# Fitting an antibody Fv to a DUF3703 domain-containing protein

A surface that mixes aliphatic side chains with carboxylates and amides poses two chemical problems at once. A binder must cover the nonpolar groups, and it must compensate the polar ones for any water it displaces. The target here, a DUF3703 domain-containing protein from Actinomycetota, presents such a surface on its helices and neighbouring loops.

Target sequence: MPDLRRLTTPQLVRDVIAAELDAAREADDPWPHLERAHIASQPWAWPHTRVHAAMFATAIRQRDRREAVGQVVRIVVAGPGSLAGRYPSGNTGRSDVPLTQVAPVPDDLRALLDQTT

Starting antibody Fv: VH: DVQLQESGPSLVKPSQTLSLTCSVTGDSIGRGFYSWIRKFPGNRLEYMGYVLSGDKQSYNPSLKSRISITRDTSKNQYYLDLNSVTTEDTATYYCANFLTLYWGQGTLVTVSA VL: DIVLTQSPATLSVTPGNSVSLSCRASQSVEQFLHWYQQKSHESPRLLIKAASKPESGIPSRFSGSGSGTDFTLSINSVETEDFGMYFCQQLFDSNLTFGGGTKLEIK

Predicted starting complex, target first:
């Protein structure tokens, strides 16, 4: 059963994701910030999909075809995955990381997710 | 362990600017989600505002015209400036991290002529 | 602005009895509501996250329920250490407002 609470995202989470996306646009290496945004966004259907769209745009800008193709797939599955509760905690969202890969959640993002999910 | 400690004057005159510092140890504030909250006499809590990375910020609309929250990551500190204070701004001021939910011990600031 | 109305303002209870504290929001905040305890001369302490999730280290006698506009903090078998102020806080919008508080005191 889809969890419809995942269609509405609290402003706190939206602000954290937006701050990471802003940092990614200004950073020499955008990927650490995009990866943090992805980890925070996974429970939320629209932010999760939007972060993958940002990852896709970054891959296009860097002319990274493998990353770009992988992000298209992830854009398609992100919303349904969030609604189904089928997202691996700590996953960076990168194309070279399996869709099911669990990884440690940074402490600050864990606290955010604990208080909002 | 993360610790937050408020510092600044305990007495401020009306119409002046109240300026407080929150010093953070045990974590870097560069990615943090740091806020100020105050507790009035009578035990009412008021959210004042927060700041996070990329200079994103949110302020309580009732304070927006006179509040500023800033940070200095090199000193691992963040700051509250509240302009044009009145005796109604007398309160215990707390700094807090809304991601990790750590709170400082609080500092009482009295606004009196 | 989202207004959180807590009731009652003061609740007198004999230790060992159970109580429920109410927090009502002026519009839906979904499950994005926290409960805090503040004892005299202490900083607020998080009790319940996201309406119903206890914080680590919180005694099992504390529980939260509700969603949308009506929320309840329940304390099963109040202990003498539980007396103090209780606040709800919403995290639905960026103005992270608190309720007015409920004072729990000995009867």
């Amino acid at each position: 059963m889809p969890d419809l609470r995942r269609l509405t995202t609290p402003q706190l989470v939206r602000d954290v994701i937006a701050a990471e996306l802003d940092a990614a646009r200004e950073a020499d290496d955008p990927w650490p910030h995009l990866e943090r945004a992805h980890i925070a966004s996974q429970p939320w259907a629209w932010p999760h999909t939007r972060v993958h769209a940002a990852m896709f745009a970054t891959a296009i800008r860097q002319r990274d075809r493998r990353e770009a193709v992988g992000q298209v797939v992830r854009i398609v599955v992100a919303g349904p995955g969030s609604l189904a509760g089928r997202y691996p905690s700590g996953n960076t969202g990168r194309s070279d990381v399996p869709l099911t890969q669990v990884a440690p959640v940074p402490d600050d993002l864990r606290a955010l997710l604990d208080q909002t999910t | 362990d993360v610790q937050l400690q408020e510092s600044g004057p305990s007495l401020v005159k009306p119409s002046q600017t109240l300026s407080l510092t929150c010093s953070v140890t045990g974590d870097s504030i560069g990615r943090g989600f740091y806020s100020w909250i105050r507790k009035f006499p009578g035990n009412r809590l008021e959210y004042m505002g927060y700041v996070l990375s990329g200079d994103k910020q949110s302020y309580n609309p009732s304070l927006k015209s006179r509040i500023s929250i800033t940070r200095d990551t090199s000193k691992n500190q963040y700051y509250l400036d509240l302009n044009s204070v009145t005796t109604e701004d007398t309160a215990t001021y707390y700094c807090a991290n809304f991601l990790t939910l750590y709170w400082g011990q609080g500092t009482l600031v009295t606004v009196s002529a | 602005d989202i207004v959180l109305t807590q009731s009652p303002a003061t609740l007198s209870v004999t230790p060992g009895n159970s109580v429920s504290l109410s927090c009502r929001a002026s519009q839906s905040v979904e499950q994005f509501l926290h409960w805090y305890q503040q004892k005299s001369h202490e900083s607020p302490r998080l009790l319940i996250k996201a309406a119903s999730k206890p914080e680590s280290g919180i005694p099992s006698r504390f529980s939260g329920s509700g969603s949308g506009t009506d929320f309840t903090l329940s304390i099963n078998s109040v202990e003498t250490e539980d007396f103090g102020m209780y606040f709800c806080q919403q995290l639905f919008d960026s103005n992270l407002t608190f309720g007015g508080g409920t004072k729990l005191e000995i009867k």

All structures and binding effects here are computed predictions, and experiments might show otherwise. Numbering is sequential along each chain and follows no antibody scheme. Binder residues are labelled heavy or light, and the rest belong to the target. Each round modifies the current lead, the best design so far, which is initially the starting Fv.

## The heavy-chain loops against the helices

Round 1 makes heavy F98G in CDR-H3, which is predicted to leave the Fv about as good a binder as the current lead. Heavy Phe98 hydrogen-bonds to target Gln115 through its backbone, and glycine does the same. That may explain why the ring is dispensable, although the mutation is not kept.

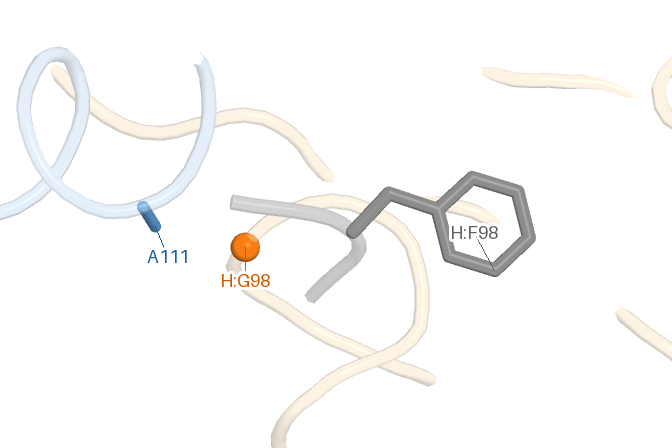
Heavy F98G near target Ala111, with the old binder laid onto the new pose, the old side chain gray, the new residue orange and the target blue. Throughout, dashed lines are the polar contacts of just the one model drawn; only those that persist from model to model count as bonds in the text.

In round 2, the CDR-H2 variant heavy L52F roughly ties with the current lead on predicted affinity. Leucine lies against target Asp15 and Ala19, whereas phenylalanine meets only Asp15. Elsewhere, light Lys53 loses its salt bridge to target Asp114. The larger side chain brings no net benefit, and leucine stays.

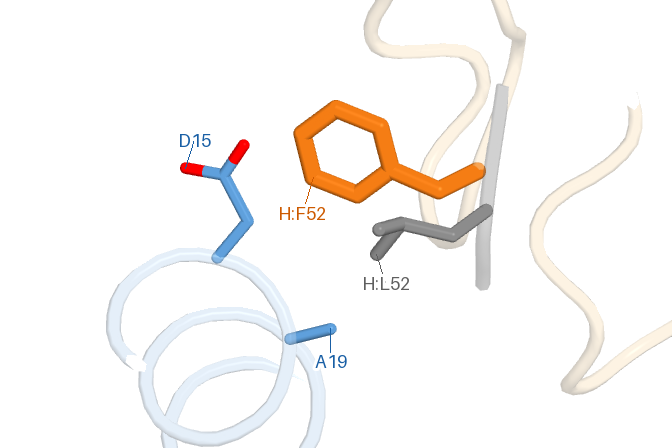
Heavy L52F beside target Asp15 and Ala19.

Round 3 tries heavy F33Y in CDR-H1, and modelled binding moves neither up nor down appreciably. Phenylalanine covers target Leu12 and Val16. Tyrosine keeps Val16, trades Leu12 for Asp108 and hydrogen-bonds to Arg36. The polar gain plausibly offsets the nonpolar loss, and the lead is unchanged.

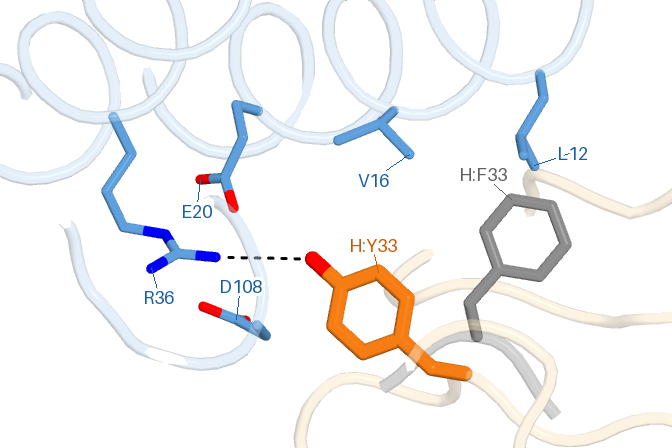
Heavy F33Y among target Leu12, Val16, Glu20, Arg36 and Asp108.

## Around target Asp114 and Gln115

Round 4 introduces the framework mutation light K49Q, predicted to give a poorer binder than the current lead. Both side chains rest against target Asp114 and Gln115, and glutamine adds a hydrogen bond to the Gln115 backbone. However, it removes a positive charge beside Asp114, and the light Lys53 salt bridge also disappears. Weaker charge pairing is a likely cause, and lysine is retained.

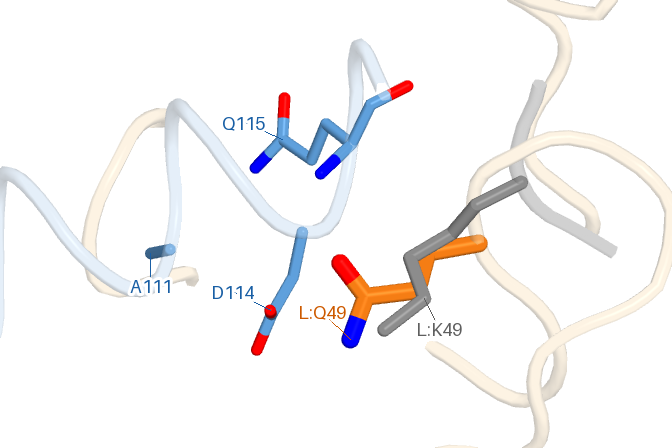
Light K49Q with target Ala111, Asp114 and Gln115.

In round 5, heavy L101F in CDR-H3 loses to the current lead on computed affinity and is dropped. Either residue packs against target Gln115. The light Glu30 hydrogen bond to Thr8 and the light Lys53 salt bridge are lost, but each also vanishes in an earlier neutral round, so the contacts do not clearly explain the result.

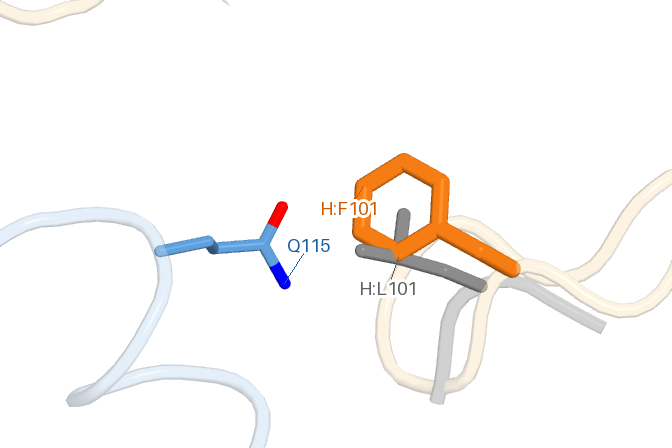
Heavy L101F next to target Gln115.

Round 6 combines heavy L99S/light E30D, and predicted binding stays about level. Heavy Leu99 contacts target Asp108 and Leu112 and bonds through its backbone to Gln115, while serine only grazes them. In CDR-L1, the shorter aspartate gives up the packing and hydrogen bond of light Glu30 with Thr8. These contacts seem to contribute little overall, unless the mutations offset each other. Neither is kept.

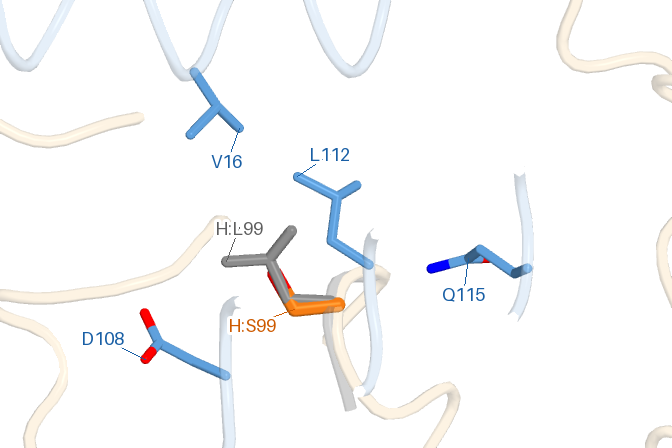
Heavy L99S with target Val16, Asp108, Leu112 and Gln115.

## The light-chain loops near target Thr8 and Pro10

Round 7 makes light E30Q, which is expected to leave the binder essentially unchanged. Glutamate packs against target Thr8 and hydrogen-bonds to it, whereas glutamine makes only glancing contact with Arg5 and Thr8. Neither the charge nor that bond appears essential in this background. The lead keeps glutamate.

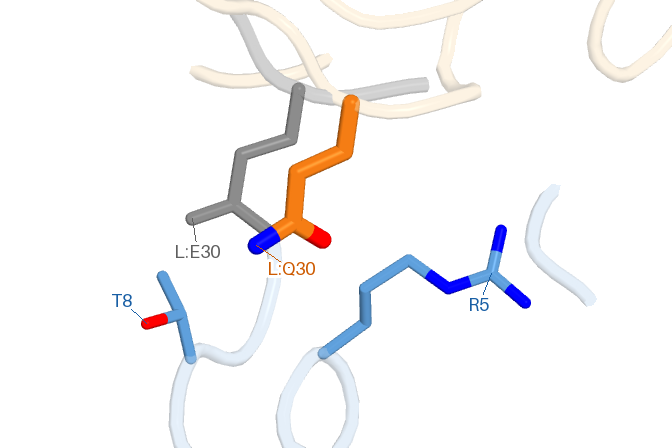
Light E30Q near target Arg5 and Thr8.

In round 8, light F32W/S94L falls behind the current lead on predicted affinity. In CDR-L1, tryptophan preserves phenylalanine's contacts with target Pro10 and Thr116 but loses Trp44. In CDR-L3, leucine meets Asp15 where serine meets Gln11. The Fv also shifts on the target, making new contacts but breaking the hydrogen bonds from heavy Tyr50 to Asp15 and heavy Phe98 to Gln115. Added bulk at either position could be responsible, and both mutations are discarded.

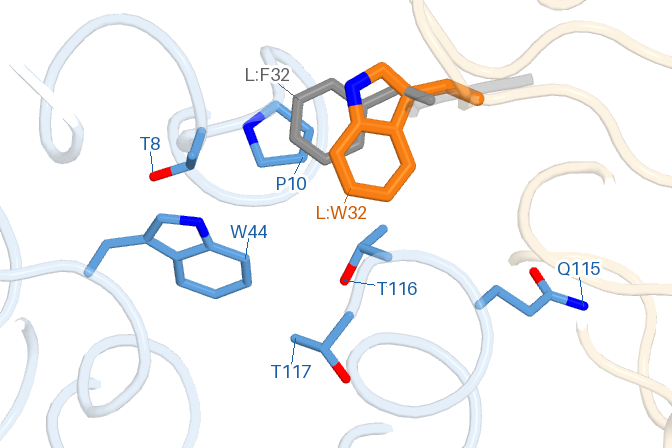
Light F32W among target Thr8, Pro10, Trp44, Gln115, Thr116 and Thr117.

Round 9 tries light D93Y in CDR-L3, and modelled binding holds roughly steady. Aspartate and tyrosine both merely brush target Gln11, although neighbouring light Phe92 gains contact with Pro10. The new ring apparently finds little to cover, and it is not adopted.

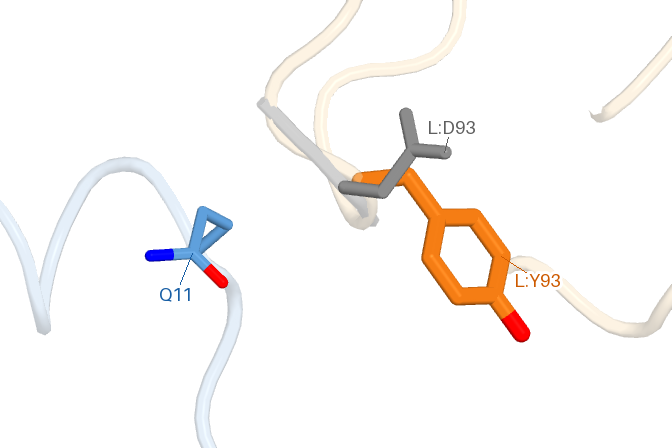
Light D93Y beside target Gln11.

Round 10 makes light F32Y, predicted to yield a better binder than the current lead. The ring still rests on target Pro10 and Thr116, but packing against Trp44 gives way to hydrogen bonds with Trp44 and the Thr8 backbone. A phenolic hydroxyl can both donate and accept, so tyrosine probably satisfies these polar groups in a way that phenylalanine and tryptophan cannot. This variant becomes the current lead.

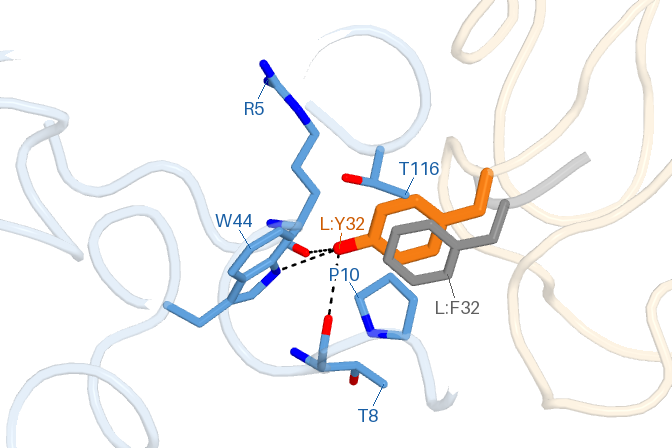
Light F32Y among target Arg5, Thr8, Pro10, Trp44 and Thr116.

## The CDR3 loops and the helix from Gln11 to Asp22

In round 11, heavy L99N beats the current lead on computed affinity. In that lead, leucine packs against target Leu12 and Gln115, and asparagine instead hydrogen-bonds to Gln115. One amide is a natural partner for another, and the serine of round 6 may have been too short to serve. The mutation is carried forward alongside light F32Y.

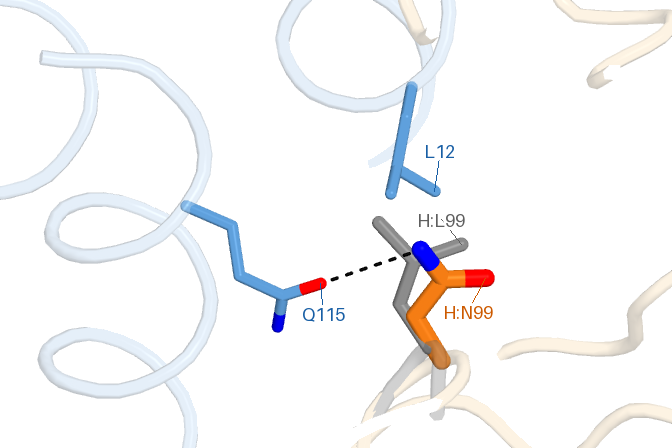
Heavy L99N with target Leu12 and Gln115.

Round 12 pairs light F92L/D93T, and predicted binding moves upward. Leucine preserves phenylalanine's contact with target Thr8 and its main-chain hydrogen bond to the Gln11 backbone. Threonine, like aspartate, hardly reaches Gln11. These unchanged contacts do not explain the gain, and neither mutation can take sole credit. Both enter the current lead.

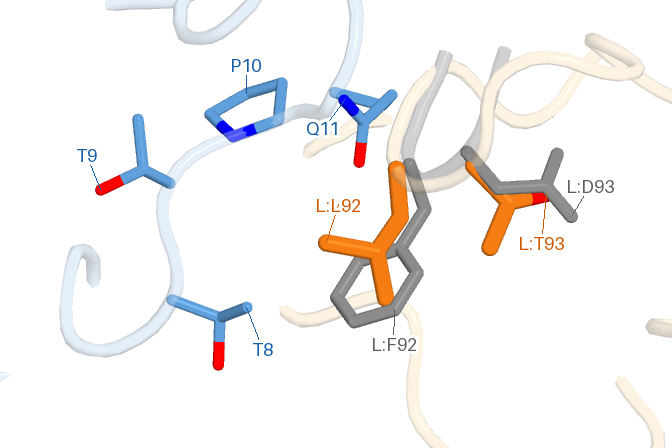
Light F92L/D93T along target Thr8, Thr9, Pro10 and Gln11.

Round 13 makes heavy K56R in CDR-H2, predicted to leave binding much as it is. Arginine retains lysine's salt bridge to target Asp22 and contact with Ala19, and adds Ala18, while heavy Tyr50 loses its packing against Asp15. Either cation seems adequate here, and lysine remains.

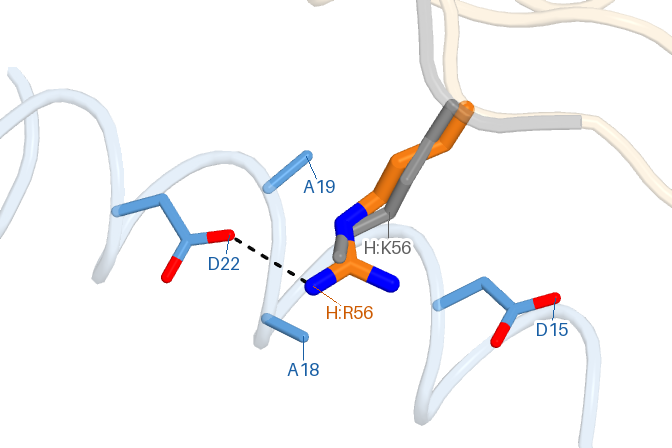
Heavy K56R with target Asp15, Ala18, Ala19 and Asp22.

In round 14, heavy T100P/light L91D loses heavily to the current lead on modelled affinity and is rejected. Heavy residue 100 only skims target Gln115 before and after, and light residue 91 stays in marginal contact near Pro10. Elsewhere, heavy Phe33 loses Val16 and Leu112, and the light Lys53 salt bridge breaks. The harm may be indirect: proline could distort CDR-H3, or aspartate could put a charge where water is scarce.

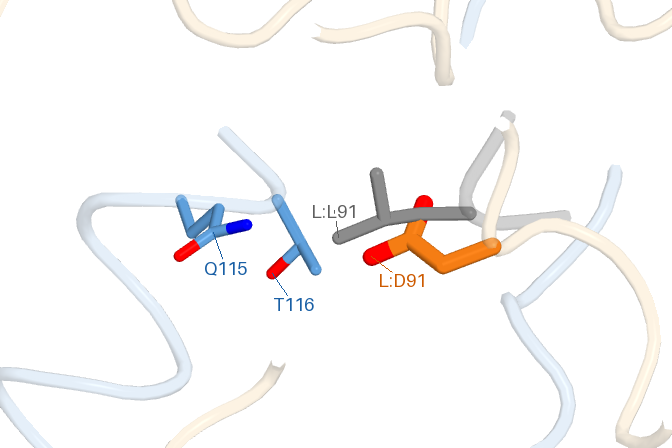
Light L91D near target Gln115 and Thr116.

Round 15 combines heavy F33W/light L91N, and predicted binding moves sharply downward. Tryptophan covers target Leu12, Val16 and Leu112, just as phenylalanine does. Asparagine gains a hydrogen bond to the Gln115 backbone, while light Lys53 loses both its hydrogen bond and its salt bridge to Asp114. Crowding by the larger ring or loss of a supporting leucine could be at fault. The lead stands.

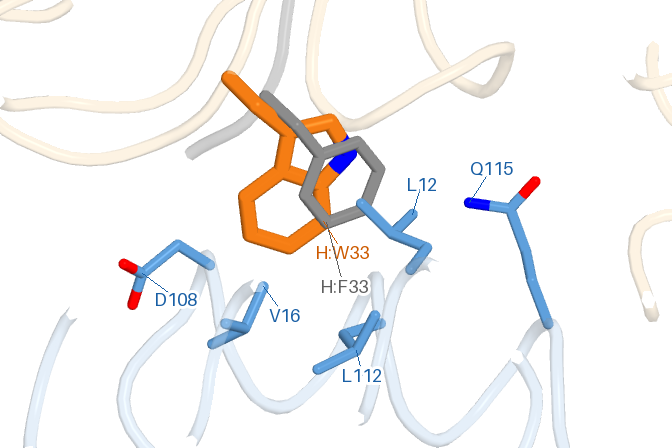
Heavy F33W among target Leu12, Val16, Asp108, Leu112 and Gln115.

Round 16 makes heavy Y50F in CDR-H2, which is expected to give a poorer binder. Tyrosine lies against target Leu12 and Asp15 and hydrogen-bonds to the latter, whereas phenylalanine keeps only Leu12. Heavy Ser58 picks up a bond to Asp15, and contacts around heavy Arg31 are lost. The hydroxyl seems to be a partner for the carboxylate that is not easily replaced, and tyrosine stays.

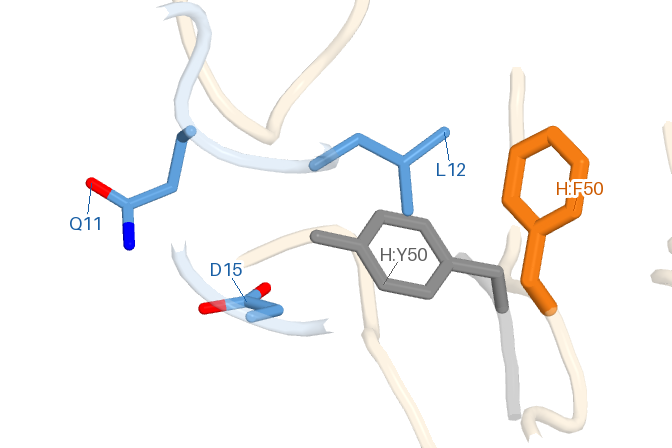
Heavy Y50F beside target Gln11, Leu12 and Asp15.

In round 17, light L91D/L92I trails the current lead by a wide margin in predicted affinity and is set aside. Aspartate, like leucine, scarcely touches target Pro10 and Gln115. Isoleucine keeps Thr8 but loses the backbone bond with Gln11, and heavy Phe98 loses its bond to Gln115. Every large predicted loss thus involves a polar replacement for light Leu91. This suggests a structural role for the leucine, although it is never mutated alone.

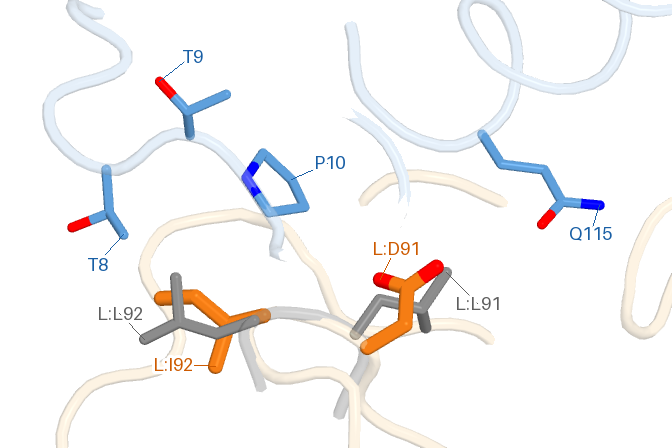
Light L91D/L92I with target Thr8, Thr9, Pro10 and Gln115.

## The whole interface

The best design is the lead from round 12, which carries heavy L99N and light F32Y/F92L/D93T. It is predicted to bind far better than the starting Fv, and its interface is modelled with confidence.

Final Fv: VH: DVQLQESGPSLVKPSQTLSLTCSVTGDSIGRGFYSWIRKFPGNRLEYMGYVLSGDKQSYNPSLKSRISITRDTSKNQYYLDLNSVTTEDTATYYCANFNTLYWGQGTLVTVSA VL: DIVLTQSPATLSVTPGNSVSLSCRASQSVEQYLHWYQQKSHESPRLLIKAASKPESGIPSRFSGSGSGTDFTLSINSVETEDFGMYFCQQLLTSNLTFGGGTKLEIK

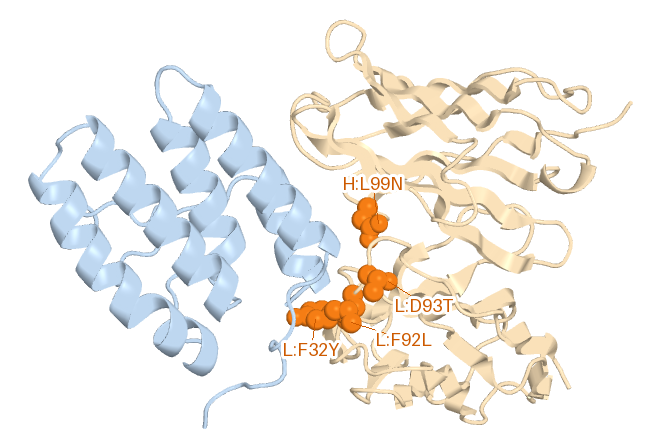
The final complex, with the target pale blue, the binder pale orange and the side chains that differ from the start as orange spheres.

Against this target, the predictions favor hydrogen-bonding groups placed at the edges of nonpolar contacts. Light Tyr32 covers target Pro10 while bonding to Trp44 and the Thr8 backbone. Heavy Tyr50 and heavy Asn99 both touch Leu12 while bonding to Asp15 and Gln115, respectively. Heavy position 33 accepts phenylalanine or tyrosine over Val16. Positive charges suit the acidic residues, with light Lys49 and light Lys53 at Asp114 and either lysine or arginine at heavy 56 for Asp22. Light Leu92 and light Thr93 are favored as a pair, with the backbone bond to Gln11 intact.

The predictions disfavor removing the hydroxyl at heavy 50, neutralizing light 49 or placing phenylalanine at heavy 101. On the less certain evidence of paired mutations, they also argue against enlarging light 32 and light 94 together, and they favor keeping a nonpolar leucine at light 91, however little of the target it touches.